# Shaping a nanobody against a NifU-like protein

A lone phenylalanine supplied the only aromatic ring in a largely helical site on the target, a NifU-like protein from Bacillota. The site also held a cluster of aliphatic side chains and several polar and charged ones. The binder was a nanobody of 124 residues. Structures and outcomes alike were computed, with a prediction rather than an assay deciding each comparison.

Target sequence: MENIDIIQQIKDTLDKIRPFIVRDGGDIEFSRFDEKSGIVYIKFLGACVGCGMIDDTLSLGISTILQEEVPGVTKVEIDPDSIPPAINDFNFEDLN

Starting nanobody: QVKLEESGGGLVQAGGSLRLSCAASERISSFAPIAWFRQAPGAEREFVAVIISGFDPTYYADSVKGRFTISRDNAKVTVYLQMNNLKREDTAVYFCAVLSESGPLRSAEAYDYWGQGTQVTVSS

Predicted complex (target, then binder):
């Protein structure tokens, strides 16, 4: 069943992980779950979101824990809507 | 490149204990899963335990739960497997491995870096 329960399991698992991320000055937040692909989308928050606090190894650790704890999860991705506008979309000349 | 080296294997009587060590040639991220697998003669590699020390979880195969403990030295590049109450069925070559891309923690095929293995033999 789908369940309300899989999303709650994802949130419960992220809550177990959250203290370790908050300790380092960041935070994480559930964004959405794509039931067809099994992909969980998360947002990384905090003072240093754009300066490299988030790396592939951190995402790897979160992804493997979610896959182990929540049947049906296949991967974790960062929600593209939560990523600050890329420098490519950002015109420096318009800003000065 | 990461190089892994297991040690601590040997011959032990049933009911005894051994502690295996896995040393890495360089620091491995606390968020990278590090696991022990074992392979008995004629069998495929079998998951034993995994640690992801940056987030605190450890996971174990049902066959070793309560008898084996995986741990990591906070200051070093060493992972340990404490094996208590050993049984004849625990006889195998034990390998440590590191997972560097997302994949199932319990599948040997997901792991990218492997040590050479250390033999554990449990006699009756």
């Amino acid at each position: 069943m789908e369940n309300i329960d899989i999303i709650q399991q994802i949130k419960d698992t992220l809550d177990k992980i959250r203290p370790f991320i908050v300790r380092d000055g960041g935070d994480i937040e559930f964004s959405r779950f794509d039931e067809k692909s099994g992909i969980v989308y998360i947002k990384f928050l905090g003072a240093c979101v754009g300066c490299g606090m988030i790396d592939d190894t951190l995402s790897l650790g979160i992804s493997t824990i979610l896959q182990e704890e929540v049947p049906g999860v296949t991967k974790v991705e960062i929600d593209p809507d939560s990523i600050p506008p890329a420098i490519n979309d950002f015109n420096f000349e318009d800003l000065n | 490149q990461v190089k892994l080296e297991e040690s601590g294997g040997g011959l032990v009587q049933a009911g005894g204990s051994l502690r295996l060590s896995c040393a890495a040639s360089e620091r491995i991220s606390s968020f990278a899963p590090i696991a022990w697998f074992r392979q008995a003669p004629g069998a495929e590699r079998e998951f034993v335990a995994v640690i992801i020390s940056g987030f605190d979880p450890t996971y174990y195969a049902d066959s070793v739960k309560g008898r084996f403990t995986i741990s990591r030295d906070n200051a070093k590049v060493t992972v340990y497997l404490q094996m208590n109450n050993l049984k004849r069925e625990d006889t195998a070559v034990y390998f440590c491995a590191v997972l560097s891309e997302s994949g199932p923690l319990r599948s040997a095929e997901a792991y990218d870096y492997w040590g050479q293995g250390t033999q554990v033999t449990v006699s009756s």

Residues were numbered sequentially along each chain, without an antibody numbering scheme. In the starting model, the binder's CDR1 loop lay against target T57, L58, L60 and T64. CDR2 covered the target's phenylalanine, F20, and its aliphatic neighbours, and extended to E68 and E69. CDR3 followed the target helix from L60 to E68. Each mutant was compared with the parent sequence, meaning the best design up to that point.

## Along the target helices

Introducing P to Y at position 33 and R to N at position 106 into the binder lowered its predicted affinity. In the parent sequence, CDR1 residue P33 rested on target L60 and T64, while CDR3 residue R106 formed a salt bridge with target E68. The mutant could not be placed reliably. A bulky ring may have crowded the helix, and asparagine lacked the charge for a salt bridge, but these effects could not be separated.

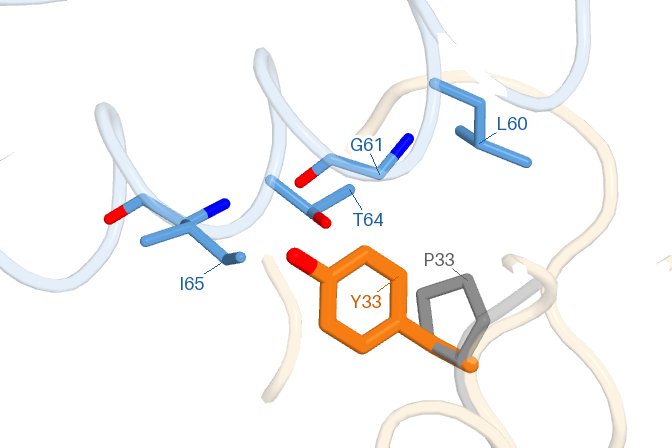
P to Y at position 33, overlaid on the earlier pose, with the old side chain gray, the new one orange, and target L60, G61, T64 and I65 blue. Dashes in these pictures mark polar contacts in a single prediction; the text counts only contacts that most of the models share.

The mutant with D to V at position 56 and R to N at position 106 showed reduced binding in the model. CDR2 residue D56 had lain against target F20, and the salt bridge to target E68 was again forfeited. No dependable pose emerged. Suspicion fell on the recurring loss of arginine, although that replacement was never tested alone.

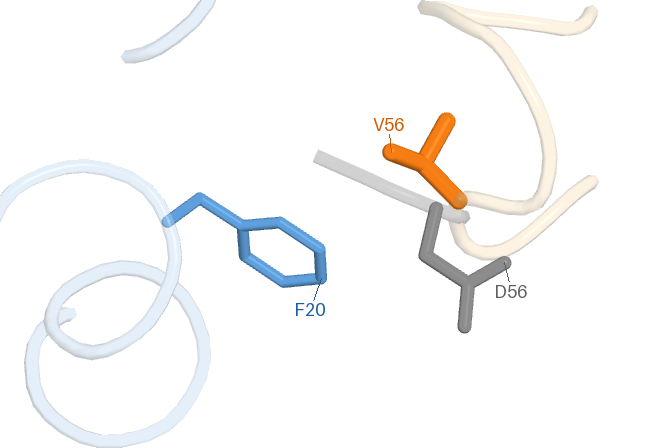
D to V at position 56, overlaid on the earlier pose beside target F20.

With Y to H at position 59, binding was predicted to weaken. This CDR2 tyrosine had lain across target E68 and E69 and formed a hydrogen bond with E69. The mutant's position on the target was uncertain, but the shorter histidine plausibly could not reach as far as the tyrosine hydroxyl.

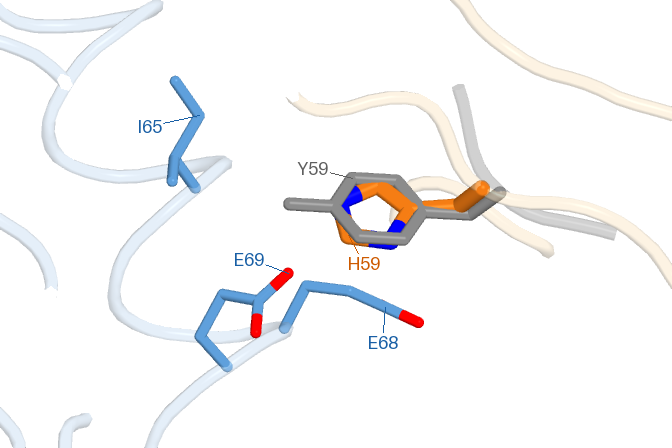
Y to H at position 59, near target I65, E68 and E69.

## The hydrophobic pocket and its rim

The computed effect of F to L at position 55 was strongly positive for binding. Binder F55, in CDR2, had sat among target I17, F20, I21, L58, G61, I62 and I65. Leucine kept these partners except F20, so the gain did not come from touching more residues. A smaller, branched side chain probably fitted this mostly aliphatic pocket better than a flat ring. This mutant became the parent sequence.

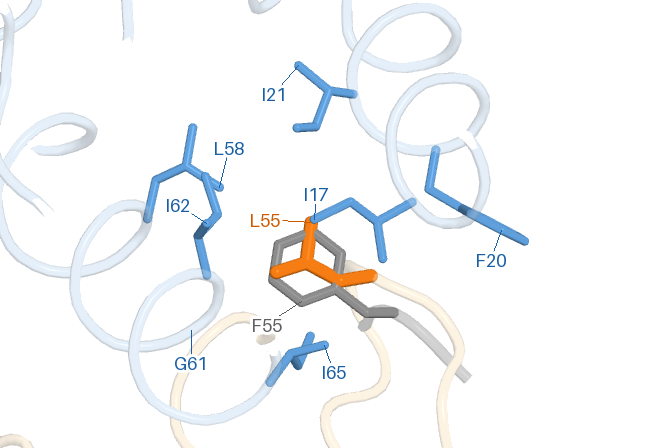
F to L at position 55, among target I17, F20, I21, L58, G61, I62 and I65.

L to P at position 55 was predicted to be highly detrimental to binding. Leucine had filled the space between target I17, I21, L58 and I65, and with proline no convincing complex formed. Proline probably reached too little of the pocket, and its constrained backbone may have distorted the loop. Leucine was retained.

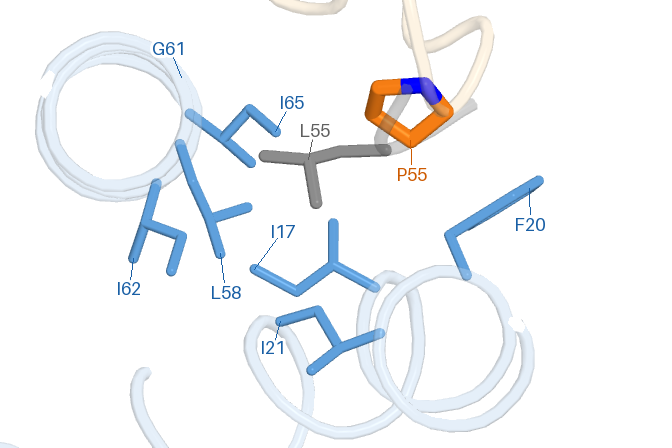
L to P at position 55, among target residues including I17, I21, L58 and I65.

The mutant combining D to M at position 56 with L to S at position 99 looked, in the model, like a far worse binder than the parent sequence. Binder D56 had touched target F20, and L99 in CDR3 had covered target L60. Neither new residue could be located with confidence. A small, polar serine would be expected to cover a leucine poorly, though this pair alone could not apportion the loss.

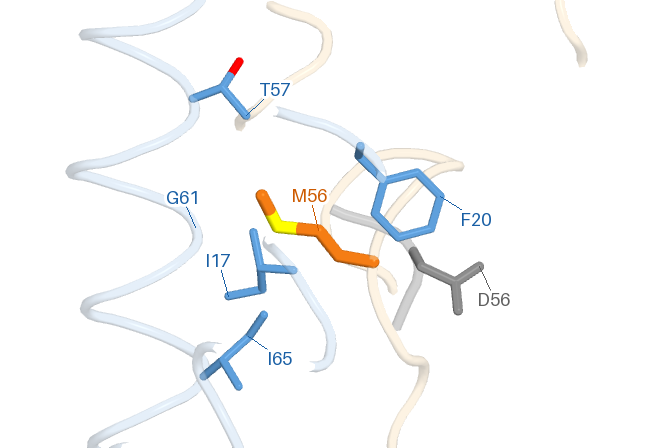
D to M at position 56, with target I17, F20, T57, G61 and I65.

Introducing D to M at position 56 by itself lowered the predicted affinity. Methionine still lay against target F20, but neighbouring binder L55 lost its contact with target I17. Both mutants with methionine here, and the one with valine, had fared poorly, suggesting that aspartate helped to position the loop. The larger loss in the preceding mutant also implied a cost for serine at position 99.

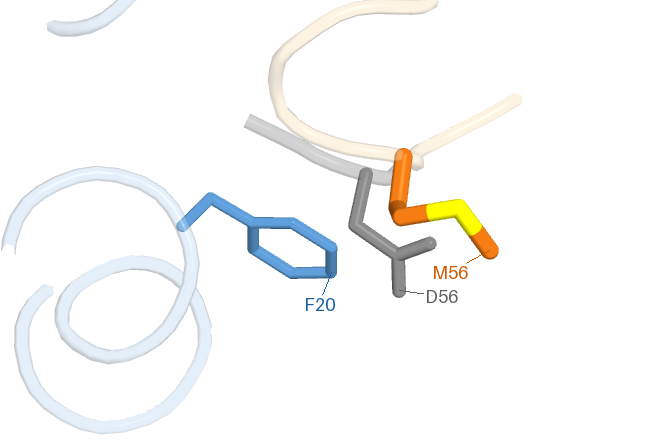
D to M at position 56, beside target F20.

The mutant with Y to A at position 59 showed greatly reduced predicted binding and had no reliable pose. Alanine removed both the ring that had covered target E68 and E69 and the hydroxyl available to E69. Together with the histidine result, this suggested that the site favored tyrosine's combination of reach, surface and hydrogen bonding.

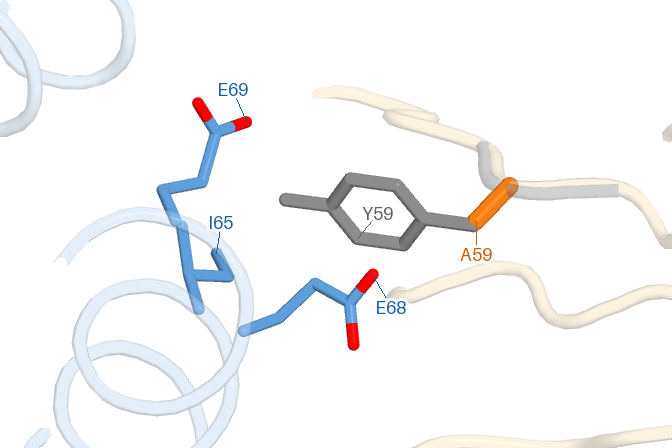
Y to A at position 59, overlaid on the earlier pose near target I65, E68 and E69.

## The surface under CDR1 and CDR3

With F to Y at position 31, binding was predicted to improve. The CDR1 phenylalanine had rested on target T57 and L58. Tyrosine preserved that packing and added a hydrogen bond to target D24. The hydroxyl was the likely source of the gain, since it reached a carboxylate from a ring already in place. The replacement joined L55 in the parent sequence.

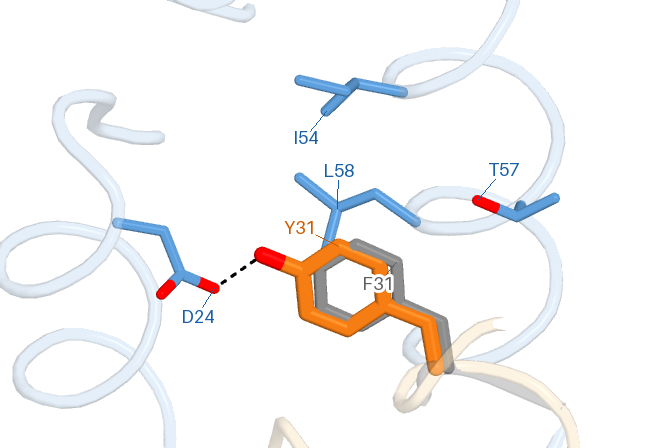
F to Y at position 31, with target D24, I54, T57 and L58.

The computed effect of S to Q at position 102 was essentially flat for binding. This CDR3 serine had formed hydrogen bonds with target S63 and Q67. Glutamine instead leaned on target L60 and S63 and bonded to the backbone of V76. Elsewhere, binder S29 lost a hydrogen bond to target T57, and binder L99 lost contact with target T64. Gains and losses apparently cancelled, and serine stayed.

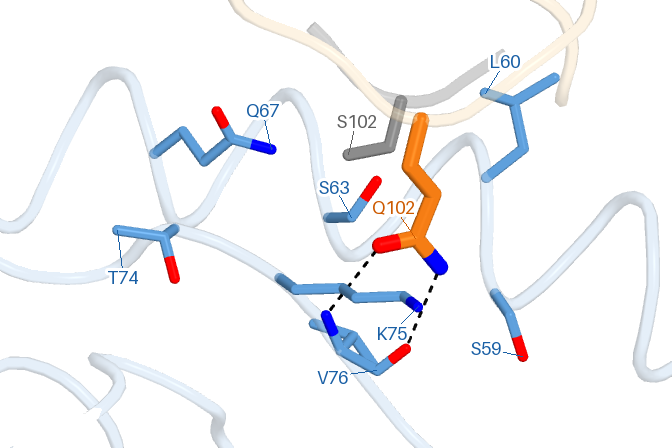
S to Q at position 102, near target residues including L60, S63, Q67 and V76.

E to Q at position 101 was predicted to be highly detrimental to binding. Either side chain at this CDR3 position only grazed target L60, and binder I52 even gained a contact with target G61. The contacts did not explain the loss. The negative charge may have supported the loop's conformation, but that remained conjecture.

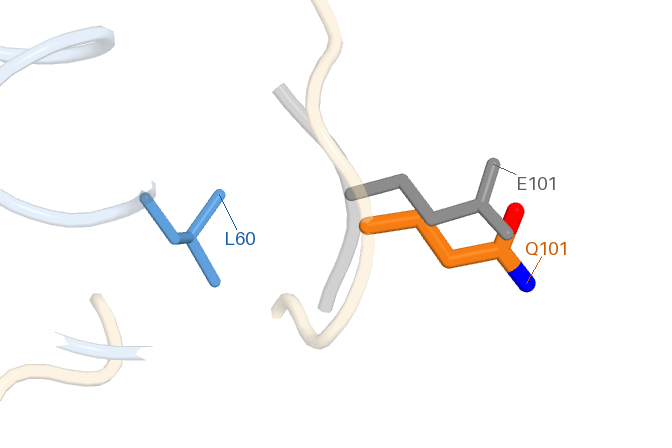
E to Q at position 101, beside target L60.

The mutant carrying only P to Y at position 33 looked like a far worse binder than the parent sequence in the prediction. Proline had sat against target L60 and T64, whereas tyrosine left the complex poorly defined. The replacement was therefore damaging even with binder R106 intact, perhaps because the ring was too large or because CDR1 needed proline's rigidity.

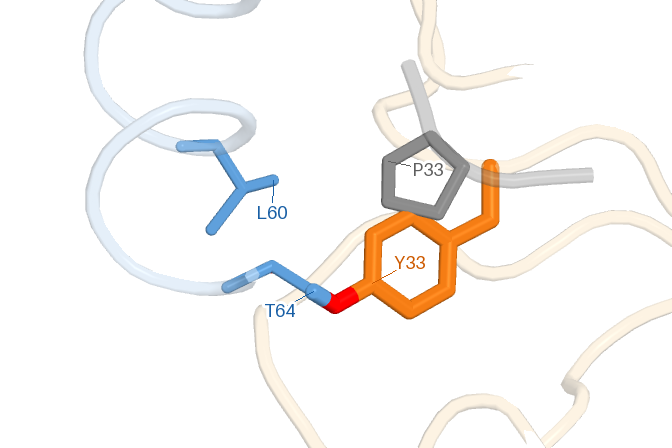
P to Y at position 33, against target L60 and T64.

## The flanks of the pocket

Introducing A to V at position 32 and P to V at position 57 raised the binder's predicted affinity. In CDR1, A32 had only brushed target L60, whereas V32 packed against target T57. In CDR2, V57 kept proline's contact with target I65. Added packing or a less constrained CDR2 backbone could have helped, but neither replacement was isolated. Both passed into the parent sequence.

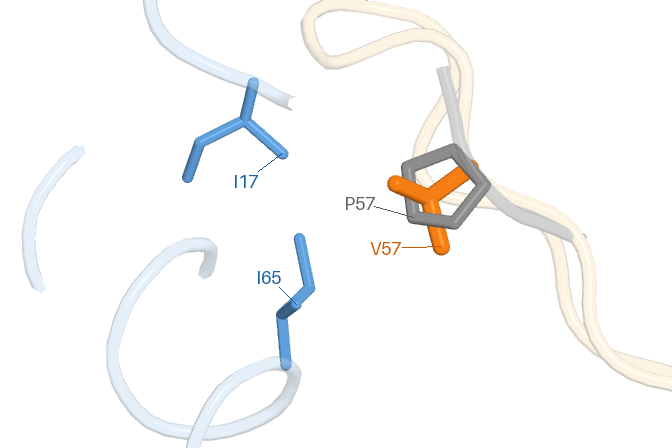
P to V at position 57, near target I17 and I65.

The mutant with V to I at position 57 showed reduced binding in the model. Isoleucine still touched target I65 and also reached target K16 and I17, so wider contact again failed to track the outcome. Larger than either proline or valine, it may have crowded the edge of the pocket. Valine was kept.

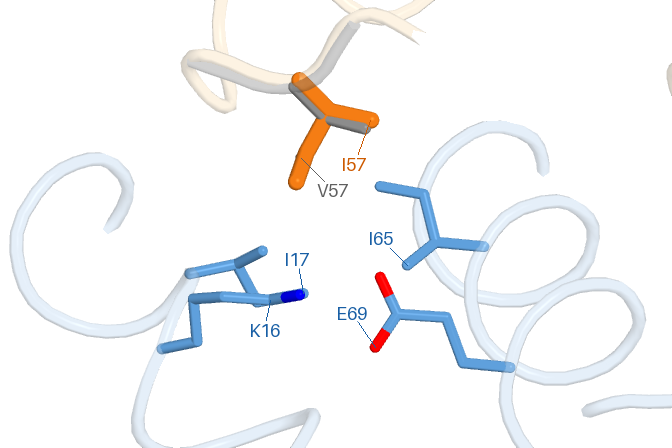
V to I at position 57, with target K16, I17, I65 and E69.

## The helix face under CDR3

With S to R at position 100, binding was predicted to stay about the same. Both residues made only glancing contact with target L60, although binder L99 lost its packing against target T64 in the mutant. The long, charged side chain apparently found no useful partner, and it was not adopted.

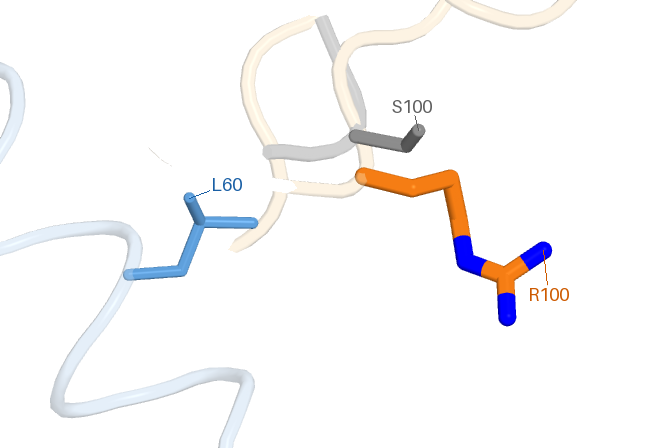
S to R at position 100, beside target L60.

The computed effect of S to Q at position 102, now in the parent sequence containing V32 and V57, was again flat for binding. Glutamine exchanged serine's hydrogen bonds to target S63 and Q67 for one to the backbone of target V76, and lay against target L60, S63, K75 and V76. The two arrangements seemed about equally useful, and serine remained.

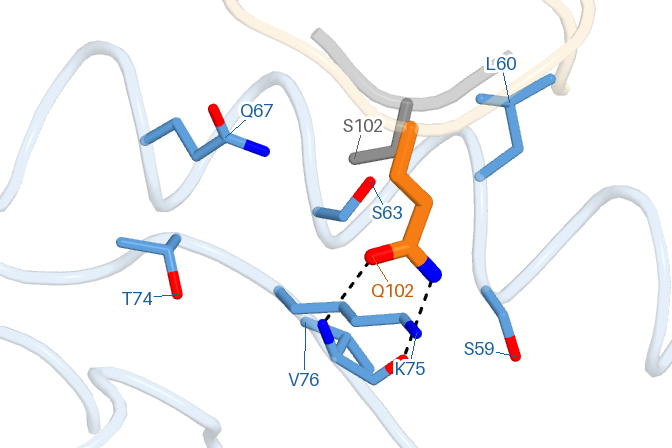
S to Q at position 102, near target residues including S63, Q67, K75 and V76.

I to L at position 34, together with L to P at position 105, was predicted to be neutral for binding. Position 34 in CDR1 made no consistent contact with the target before or after. In CDR3, proline rested on target T64 and E68 as leucine had. Target T64 gained a contact with binder I52 and lost one with binder L99, apparently an even exchange. Neither replacement was carried forward.

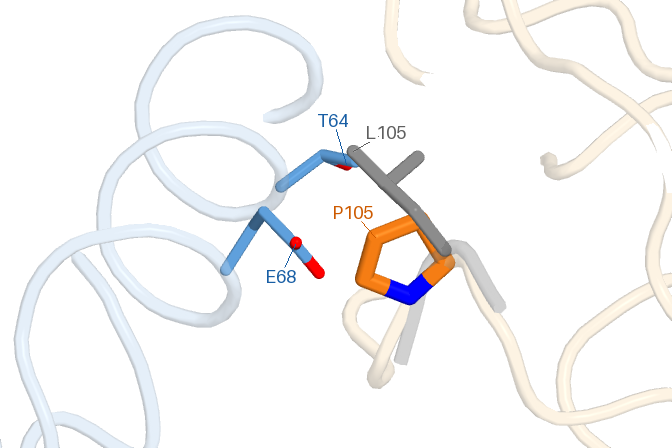
L to P at position 105, against target T64 and E68.

## The interface as a whole

The best design carried F to Y at position 31, A to V at position 32, F to L at position 55 and P to V at position 57. Its interface was modelled with confidence, and its predicted binding was far better than that of the starting nanobody.

Final nanobody: QVKLEESGGGLVQAGGSLRLSCAASERISSYVPIAWFRQAPGAEREFVAVIISGLDVTYYADSVKGRFTISRDNAKVTVYLQMNNLKREDTAVYFCAVLSESGPLRSAEAYDYWGQGTQVTVSS

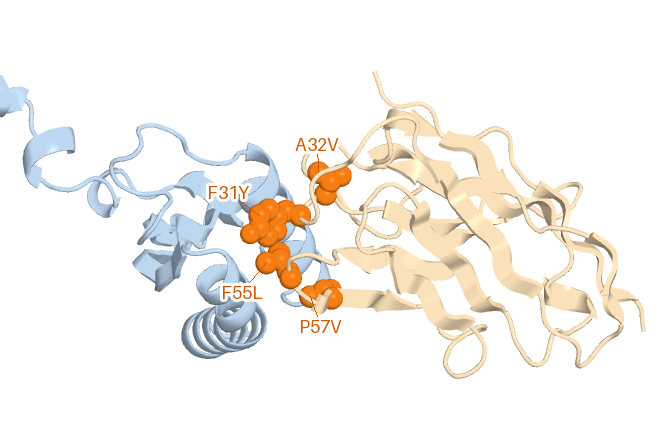
The whole final complex, with the target pale blue, the binder pale orange, and side chains that differ from the start as orange spheres.

The predictions favored a binder that fitted the target's aliphatic pocket and met the acidic residues on either side of it. At binder position 55, leucine suited the pocket formed by target I17, I21, L58, G61 and I65 much better than phenylalanine or proline. Tyrosines at binder positions 31 and 59 each combined ring packing with a hydrogen bond, to target D24 and E69 respectively. Valines at binder positions 32 and 57, favored as a pair, provided compact packing against target T57 and I65.

Along the helix, the favored design kept binder P33 and L99 over target L60 and T64, and binder R106 paired with target E68, although the evidence for L99 and R106 came only from combined replacements. Binder positions 100 and 102 tolerated the alternatives tried, as did 34 and 105 together. The predictions argued against tyrosine at binder position 33, a hydrophobic replacement for D56, isoleucine at 57 and a shorter side chain at 59. They also favored keeping glutamate at binder position 101, even though it scarcely met the target.